Designing a nanobody against a DUF4240 domain-containing protein

Target, a DUF4240 domain-containing protein: MNTHQFWQLIEAARHQAPDPDDGGDVVRRATSRLAAHPAEEIVATEQVLWDLMADSYGDPLWAAAYVINGGCSDDGFDYFRGWLIAQGREAFERVTADPDALAELPVVRTAAAVGSPLECEEMLTVAWDAHFIATGAPSLTMPPPSGTPSRTPTGTSGSTIAVKWRGGCPA

Starting nanobody: QVQLQESGGGLVQAGGSLRLSCAASGNLKSFPRPGWYRQAPGKEREFVAGITLDFTLSADSVKGRFTISRDNAKNTVYLQMNSLKPEDTAVYYCAAAEGYRSAEYWGQGTQVTVSS

Predicted complex (target, then binder):
Amino acid sequence: MNTHQFWQLIEAARHQAPDPDDGGDVVRRATSRLAAHPAEEIVATEQVLWDLMADSYGDPLWAAAYVINGGCSDDGFDYFRGWLIAQGREAFERVTADPDALAELPVVRTAAAVGSPLECEEMLTVAWDAHFIATGAPSLTMPPPSGTPSRTPTGTSGSTIAVKWRGGCPA
Amino acid sequence: QVQLQESGGGLVQAGGSLRLSCAASGNLKSFPRPGWYRQAPGKEREFVAGITLDFTLSADSVKGRFTISRDNAKNTVYLQMNSLKPEDTAVYYCAAAEGYRSAEYWGQGTQVTVSS
Repeated sequence: MNTHQFWQLIEAARHQAPDPDDGGDVVRRATSRLAAHPAEEIVATEQVLWDLMADSYGDPLWAAAYVINGGCSDDGFDYFRGWLIAQGREAFERVTADPDALAELPVVRTAAAVGSPLECEEMLTVAWDAHFIATGAPSLTMPPPSGTPSRTPTGTSGSTIAVKWRGGCPA
Repeated sequence: QVQLQESGGGLVQAGGSLRLSCAASGNLKSFPRPGWYRQAPGKEREFVAGITLDFTLSADSVKGRFTISRDNAKNTVYLQMNSLKPEDTAVYYCAAAEGYRSAEYWGQGTQVTVSS
């Protein structure tokens, strides 16, 4: 599955979701739809996911996540970007280019007002969960795609570089 | 850090039932991809049953006899084992996995012995 097909999957999942602003509702539908694909396409989706995670990594967006969620660790920022992917291609690209666009989203204003963090950890495992469902795999973890190097130093899955946080707040 | 603790193992007659429990402690917030595995003497560890999101899976050898479930409020996962056979005799391990960090967590195991 390529990046374009992945966004089509997410948009279909959003249309099916009871609450498309809830990352959990979206990812449950996306996982079910992805699990209907051949196993090799599911495995290829892992690379697409981590490319999107890398594309959305940046201090301005991390600072926005920190403000919205009332604090944001390394893991919290991963989960926030998982939620952002669940919002679909248009929102993802707009917010990644300009984090101030988050203020235009009603779901962000609601979450900030009630103190409910915007996080979707399950998006980070969408390919693993789909692969488990499709194959009944005996492994706890999906094997990484052959020959794929680690993408980021932020502690995302498959990193070969440990990056210690140097202290202080983003931005 | 994360600790998984199995309980409920023991000796049971063939055709009987047991319920295994696995409680998670530490900073494992939502018990990701909980599963049960077993290892019989002289055999490799094999998958028994698992949960991902709200989907459940079980090995063909136990399908219809074993049921996995979870209680998120107690951070606990269960394996209900019915219609037990002598070939179900094994050490049963509880496990969880965080795929994005390639992290696996394993319990110490609990012995299940099914006598004929």

The site is largely helical. It includes the target's acidic E122 and D129, its nonpolar W128, F132 and I133, a stretch carrying R28, T31 and S32, and a loop containing P138. The nanobody meets it with three binding loops, CDR1, CDR2 and CDR3, and part of its framework.

All structures and binding outcomes here are computed, and none has been measured. Each candidate is compared with the parent, the best design so far. Swaps always name binder residues, and numbering runs sequentially along each chain rather than by an antibody scheme.

1. Binder F55 rests against target S32 and I133, E98 has no steady partner, and R101 forms a salt bridge with target D75. Would you expect F55L, E98R and R101Y to help this binder engage the target? Prediction: No, they should hinder engagement. No reliable bound arrangement emerges, so contacts cannot explain the result. The starting design remains the parent.

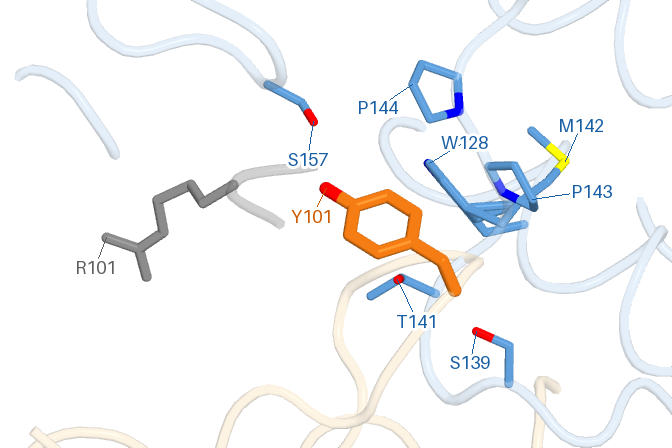
R101Y, with the old side chain in gray, the new in orange, and target residues including W128, M142 and P143 in blue. Dashes in these pictures mark polar contacts in a single prediction; the discussion ignores those that don't recur across predictions.

2. Binder P34 has no steady contact, L57 lies against target F132, and A97 against target L140. How would P34M, L57T and A97F change the interaction? Prediction: They would strengthen it greatly, and this candidate becomes the parent. In a shifted pose, T57 packs against target I133 and hydrogen-bonds to its backbone, while F97 covers target F132 and P138. Binder R33 also gains target F132, which M34 only grazes. Better packing around this nonpolar patch probably outweighs the lost links to target Y79 and D75, though no swap can be credited alone.

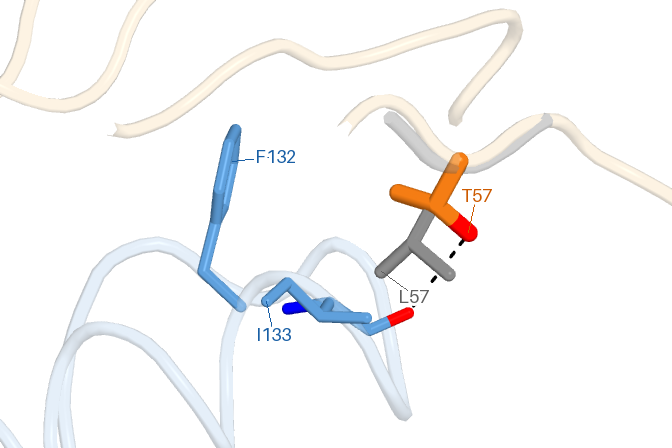
L57T beside target F132 and I133.

3. Binder L53 skims target T31, E122 and D129, F55 meets target S32 and I133, and Y100 lies on target L124, T125 and W128. How would you rate L53R, F55L and Y100R? Prediction: Beneficial, most likely, and all three carry forward. R53 forms a salt bridge with target E122, and R100 with target D78. L55 keeps the old packing and adds target T31, although binder T52 loses its hydrogen bond to target D129. Matching positive side chains to an acidic surface is a plausible source of the gain.

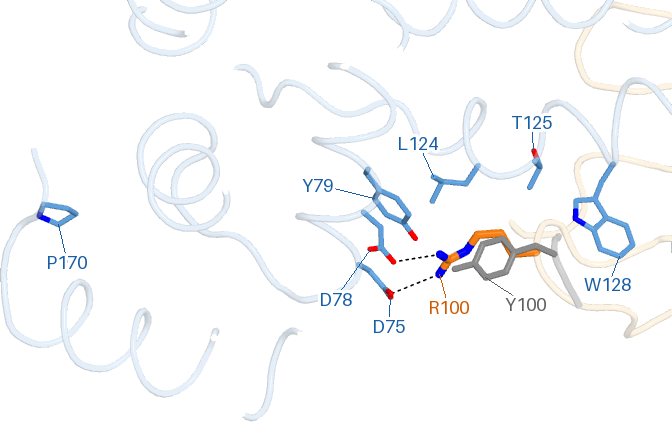
Y100R among target D75, D78, Y79, L124, T125 and W128.

4. Binder I51 grazes target F132, R53 and R100 pair with target E122 and D78, and L55 nestles against target T31, S32 and I133. Should I51W, R53H, L55S and R100Y help engagement? Prediction: No, they should hinder it severely. The pose moves, H53 hydrogen-bonds to target D129 and Y100 to target D78, and S55 finds no steady partner. The new hydrogen bonds seem a poor exchange for the salt bridges and leucine packing.

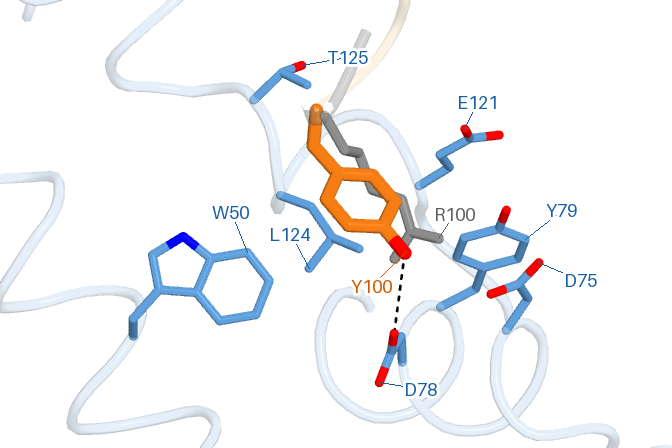
R100Y with target W50, D78, Y79 and L124.

5. Binder M34 brushes target F132, G99 brushes target T125 and W128, and R100 pairs with target D78 while lying along target L124 and T125. How would M34E, G99F and R100L change the interaction? Prediction: They would weaken it. F99 gains packing against target E121 and T125, but L100 keeps only target T125, and E34 stays marginal. The lost salt bridge and a more negative binder facing an acidic site may both contribute.

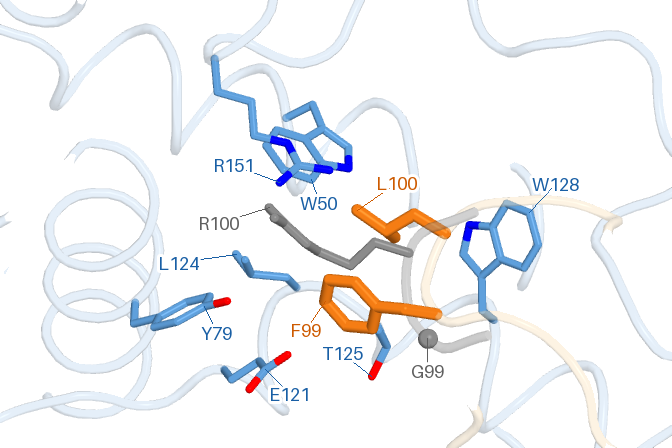
R100L and G99F near target E121, L124, T125 and W128.

6. In CDR1, R33 forms a salt bridge with target D129 and leans on target W128 and F132. Binder T52 meets target D129 and I133, while R53 and R100 pair with target E122 and D78. How would you rate R33K, T52K, R53S and R100G? Prediction: Harmful, most likely. In an altered pose, K33 keeps its salt bridge and K52 pairs with target E122 and D129, but S53 and G100 hardly reach the target. Charge pairing alone seems insufficient when much of the arginines' packing disappears.

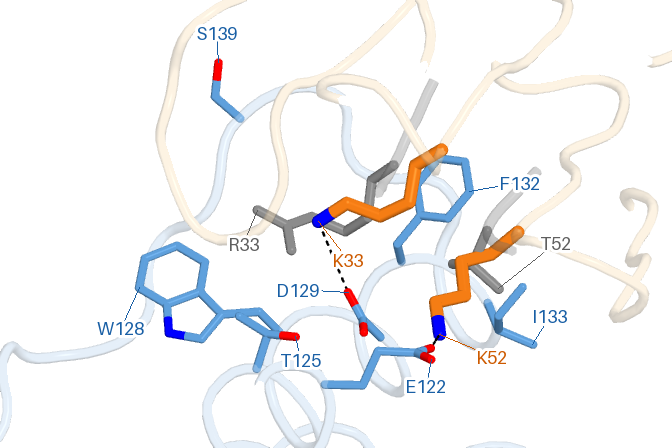
R33K and T52K with target E122, W128, D129, F132 and I133.

7. In CDR3, F97 covers target F132 and P138, R100 pairs with target D78, and E104 skims target P138. Would you expect F97N, R100L and E104D to help? Prediction: No, they should hinder engagement. The binder shifts, with its N97 and R33 hydrogen-bonding to the backbone of target P138. L100 lies against target W50, L124 and T125, and D104 remains peripheral. These contacts apparently fail to replace the aromatic packing and the salt bridge.

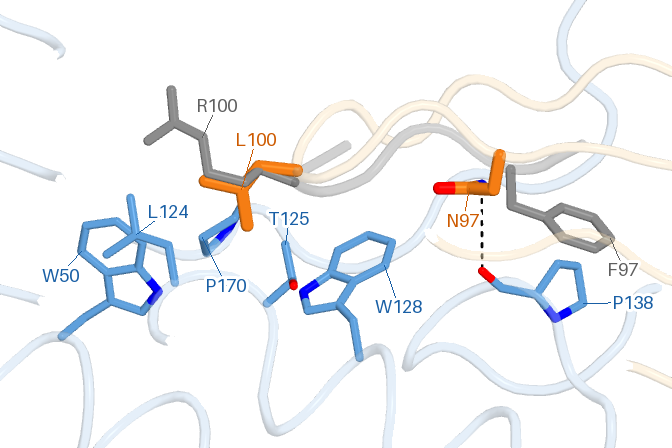
R100L and F97N with target W50, L124, T125 and P138.

8. Binder R33 engages target W128, D129 and F132, L55 meets target T31, S32 and I133, and F97 covers target F132 and P138. How would R33F, L55S and F97V change the interaction? Prediction: They would weaken it sharply. The complex is too uncertain to read new contacts from. Removing a charge partner while shrinking two nonpolar side chains plausibly takes away too much support.

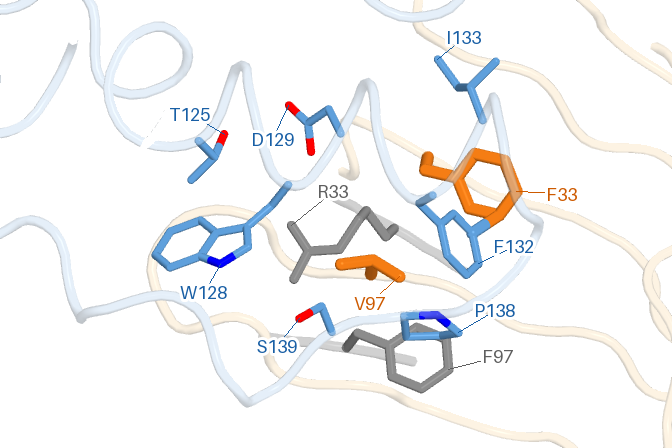
R33F and F97V with target W128, D129, F132 and P138.

9. Binder G35 and I51 lightly touch target F132, and D54 forms a salt bridge with target R28. How would you rate G35Y, I51V and D54N? Prediction: Very harmful, most likely. Without a dependable pose, any reason is tentative: tyrosine may not fit where glycine sits, and asparagine gives up the charge pairing with little extra packing to offer.

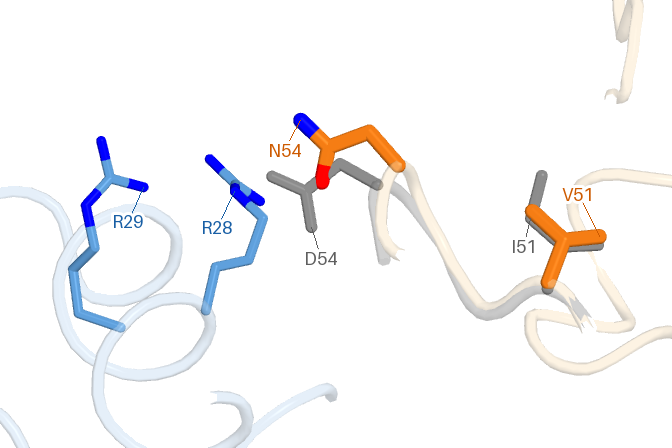
D54N and I51V with target R28 and R29.

10. Binder R53 pairs with target E122, and T57 hydrogen-bonds to the backbone of target I133. G99 grazes target T125 and W128, and E104 grazes target P138. Would R53G, T57P, G99N and E104K help the binder engage? Prediction: No, they should hinder it badly. The binder cannot be placed with confidence. Glycine cannot form the salt bridge, and proline lacks threonine's hydroxyl and constrains the backbone, so CDR2 may lose its hold.

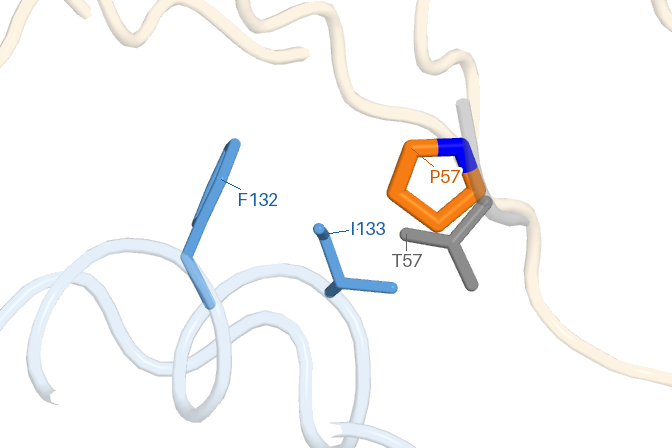
T57P beside target F132 and I133.

11. Binder G35 and G50 just reach target F132, and S102 just reaches target W128. How would G35F, G50F and S102T change the interaction? Prediction: They would weaken it greatly. No trustworthy pose results. Aromatic rings often pack well together, but these glycines may be leaving room for target F132 that added rings would fill.

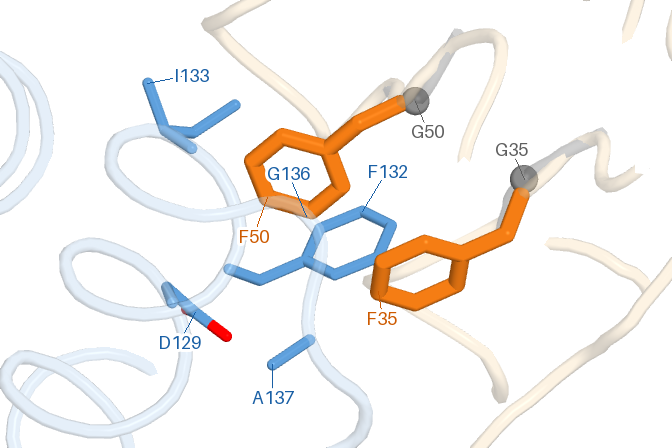
G50F and G35F with target D129, F132, I133 and G136.

12. Binder R33 and R53 pair with target D129 and E122, L55 rests on target T31, S32 and I133, and S102 brushes target W128. How would you rate R33K, R53V, L55A and S102Q? Prediction: Strongly harmful, most likely. The pose changes, and K33 hydrogen-bonds to the backbone of target P138 in place of its salt bridge. V53 and A55 make only glancing contact. Q102 gains packing against target W128, probably too little to offset these losses.

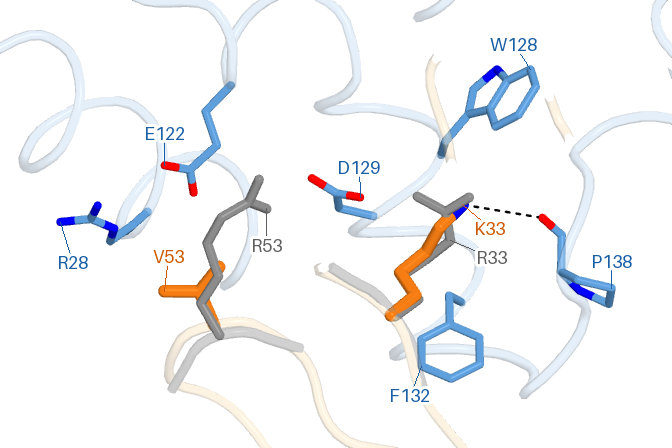
R33K and R53V with target R28, E122, D129, F132 and P138.

13. Binder D54 forms a salt bridge with target R28, S102 skims target W128, and R101 and A103 have no steady partners. Would you expect D54L, R101G, S102P and A103L to help? Prediction: Yes, they should help, and this candidate replaces candidate 3 as the parent. As the pose shifts, L54 settles against target V27, R28 and E122, its backbone hydrogen-bonding to target R28. Binder R53 gains a salt bridge with target E121. The new CDR3 residues make little or no contact, so the leucine packing is an appealing explanation, but a change in loop shape could also matter.

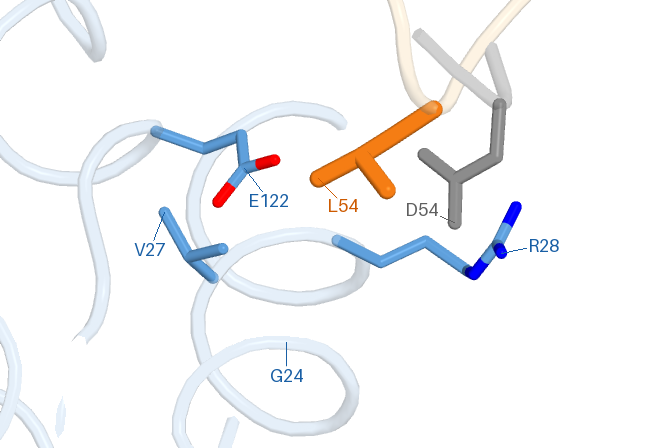
D54L among target G24, V27, R28 and E122.

14. Binder R33 pairs with target D129 and leans on target W128 and F132. A59 has no steady contact, and G101 grazes target W128. How would R33I, A59Q and G101I change the interaction? Prediction: They would weaken it greatly. In a shifted pose, I33 still meets both aromatic residues but loses target D129, while Q59 and I101 add no firm contact. The missing salt bridge is the likeliest cause, though it is not tested alone.

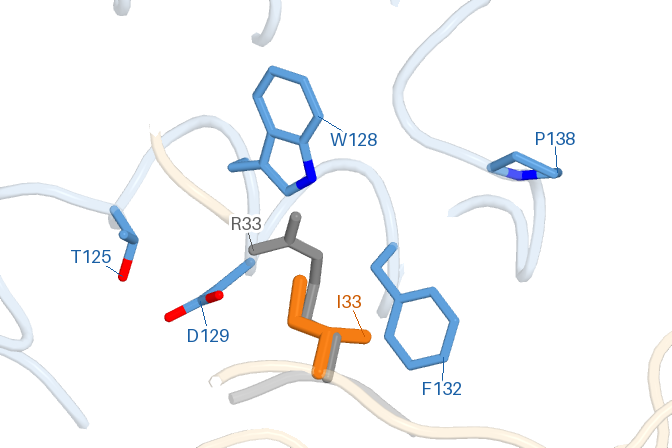
R33I with target T125, W128, D129, F132 and P138.

15. Binder R33 engages target W128, D129 and F132, L55 lies against target R28, T31, S32 and I133, and T57 packs and hydrogen-bonds at target I133. How would you rate R33K, L55R and T57S? Prediction: Very harmful, most likely. The modelled complex is too uncertain to show why. R55 could be repelled by target R28, and the two conservative swaps each remove atoms that may be needed for a close fit.

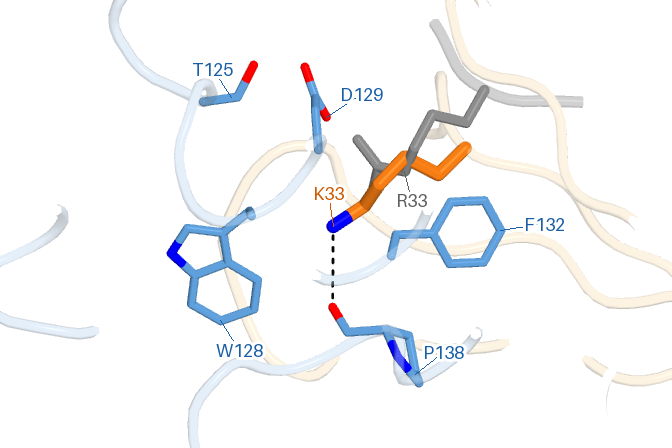
R33K with target T125, W128, D129, F132 and P138.

The best design overall is candidate 13, predicted to bind far better than the start and with a confidently modelled interface. It carries P34M, L57T and A97F from candidate 2, L53R, F55L and Y100R from candidate 3, and its own D54L, R101G, S102P and A103L.

Its sequence is: QVQLQESGGGLVQAGGSLRLSCAASGNLKSFPRMGWYRQAPGKEREFVAGITRLLTTSADSVKGRFTISRDNAKNTVYLQMNSLKPEDTAVYYCAAFEGRGPLEYWGQGTQVTVSS

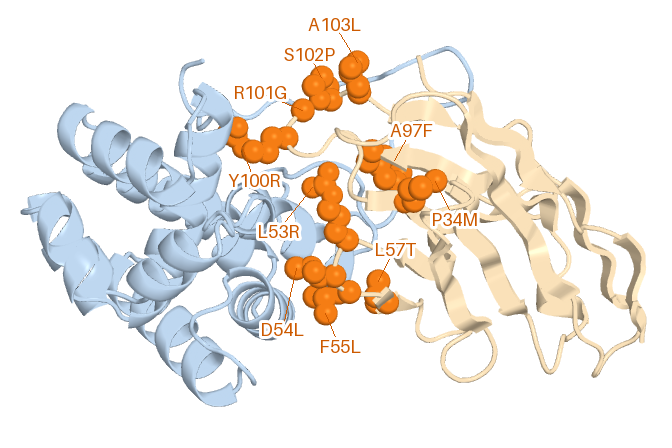
The whole final complex, with the target in pale blue, the binder in pale orange, and side chains that differ from the start as orange spheres.

What does this target want from a binder? Because the swaps come in groups, each position's role is an inference. The predictions favor arginines facing its acidic residues: in the best design, binder R33 pairs with target D129, R53 with target E121, and R100 with target E46, in place of its earlier partner D78. Each also packs against the surface, and every candidate that replaces R33, even with lysine, is predicted to bind less well.

Around target F132, I133 and P138, the predictions favor the binder's aromatic F47 and F97, with small polar T52 and T57 alongside. Binder T57 and Y37 add hydrogen bonds to the target backbone at I133 and G136. Leucines at binder positions 54 and 55 suit the target stretch from V27 to S32.

The predictions disfavor combinations that remove those arginines, shrink F97, replace T57, put a small or charged residue at binder position 55, or place bulky rings at binder G35 and G50, where target F132 appears to need room.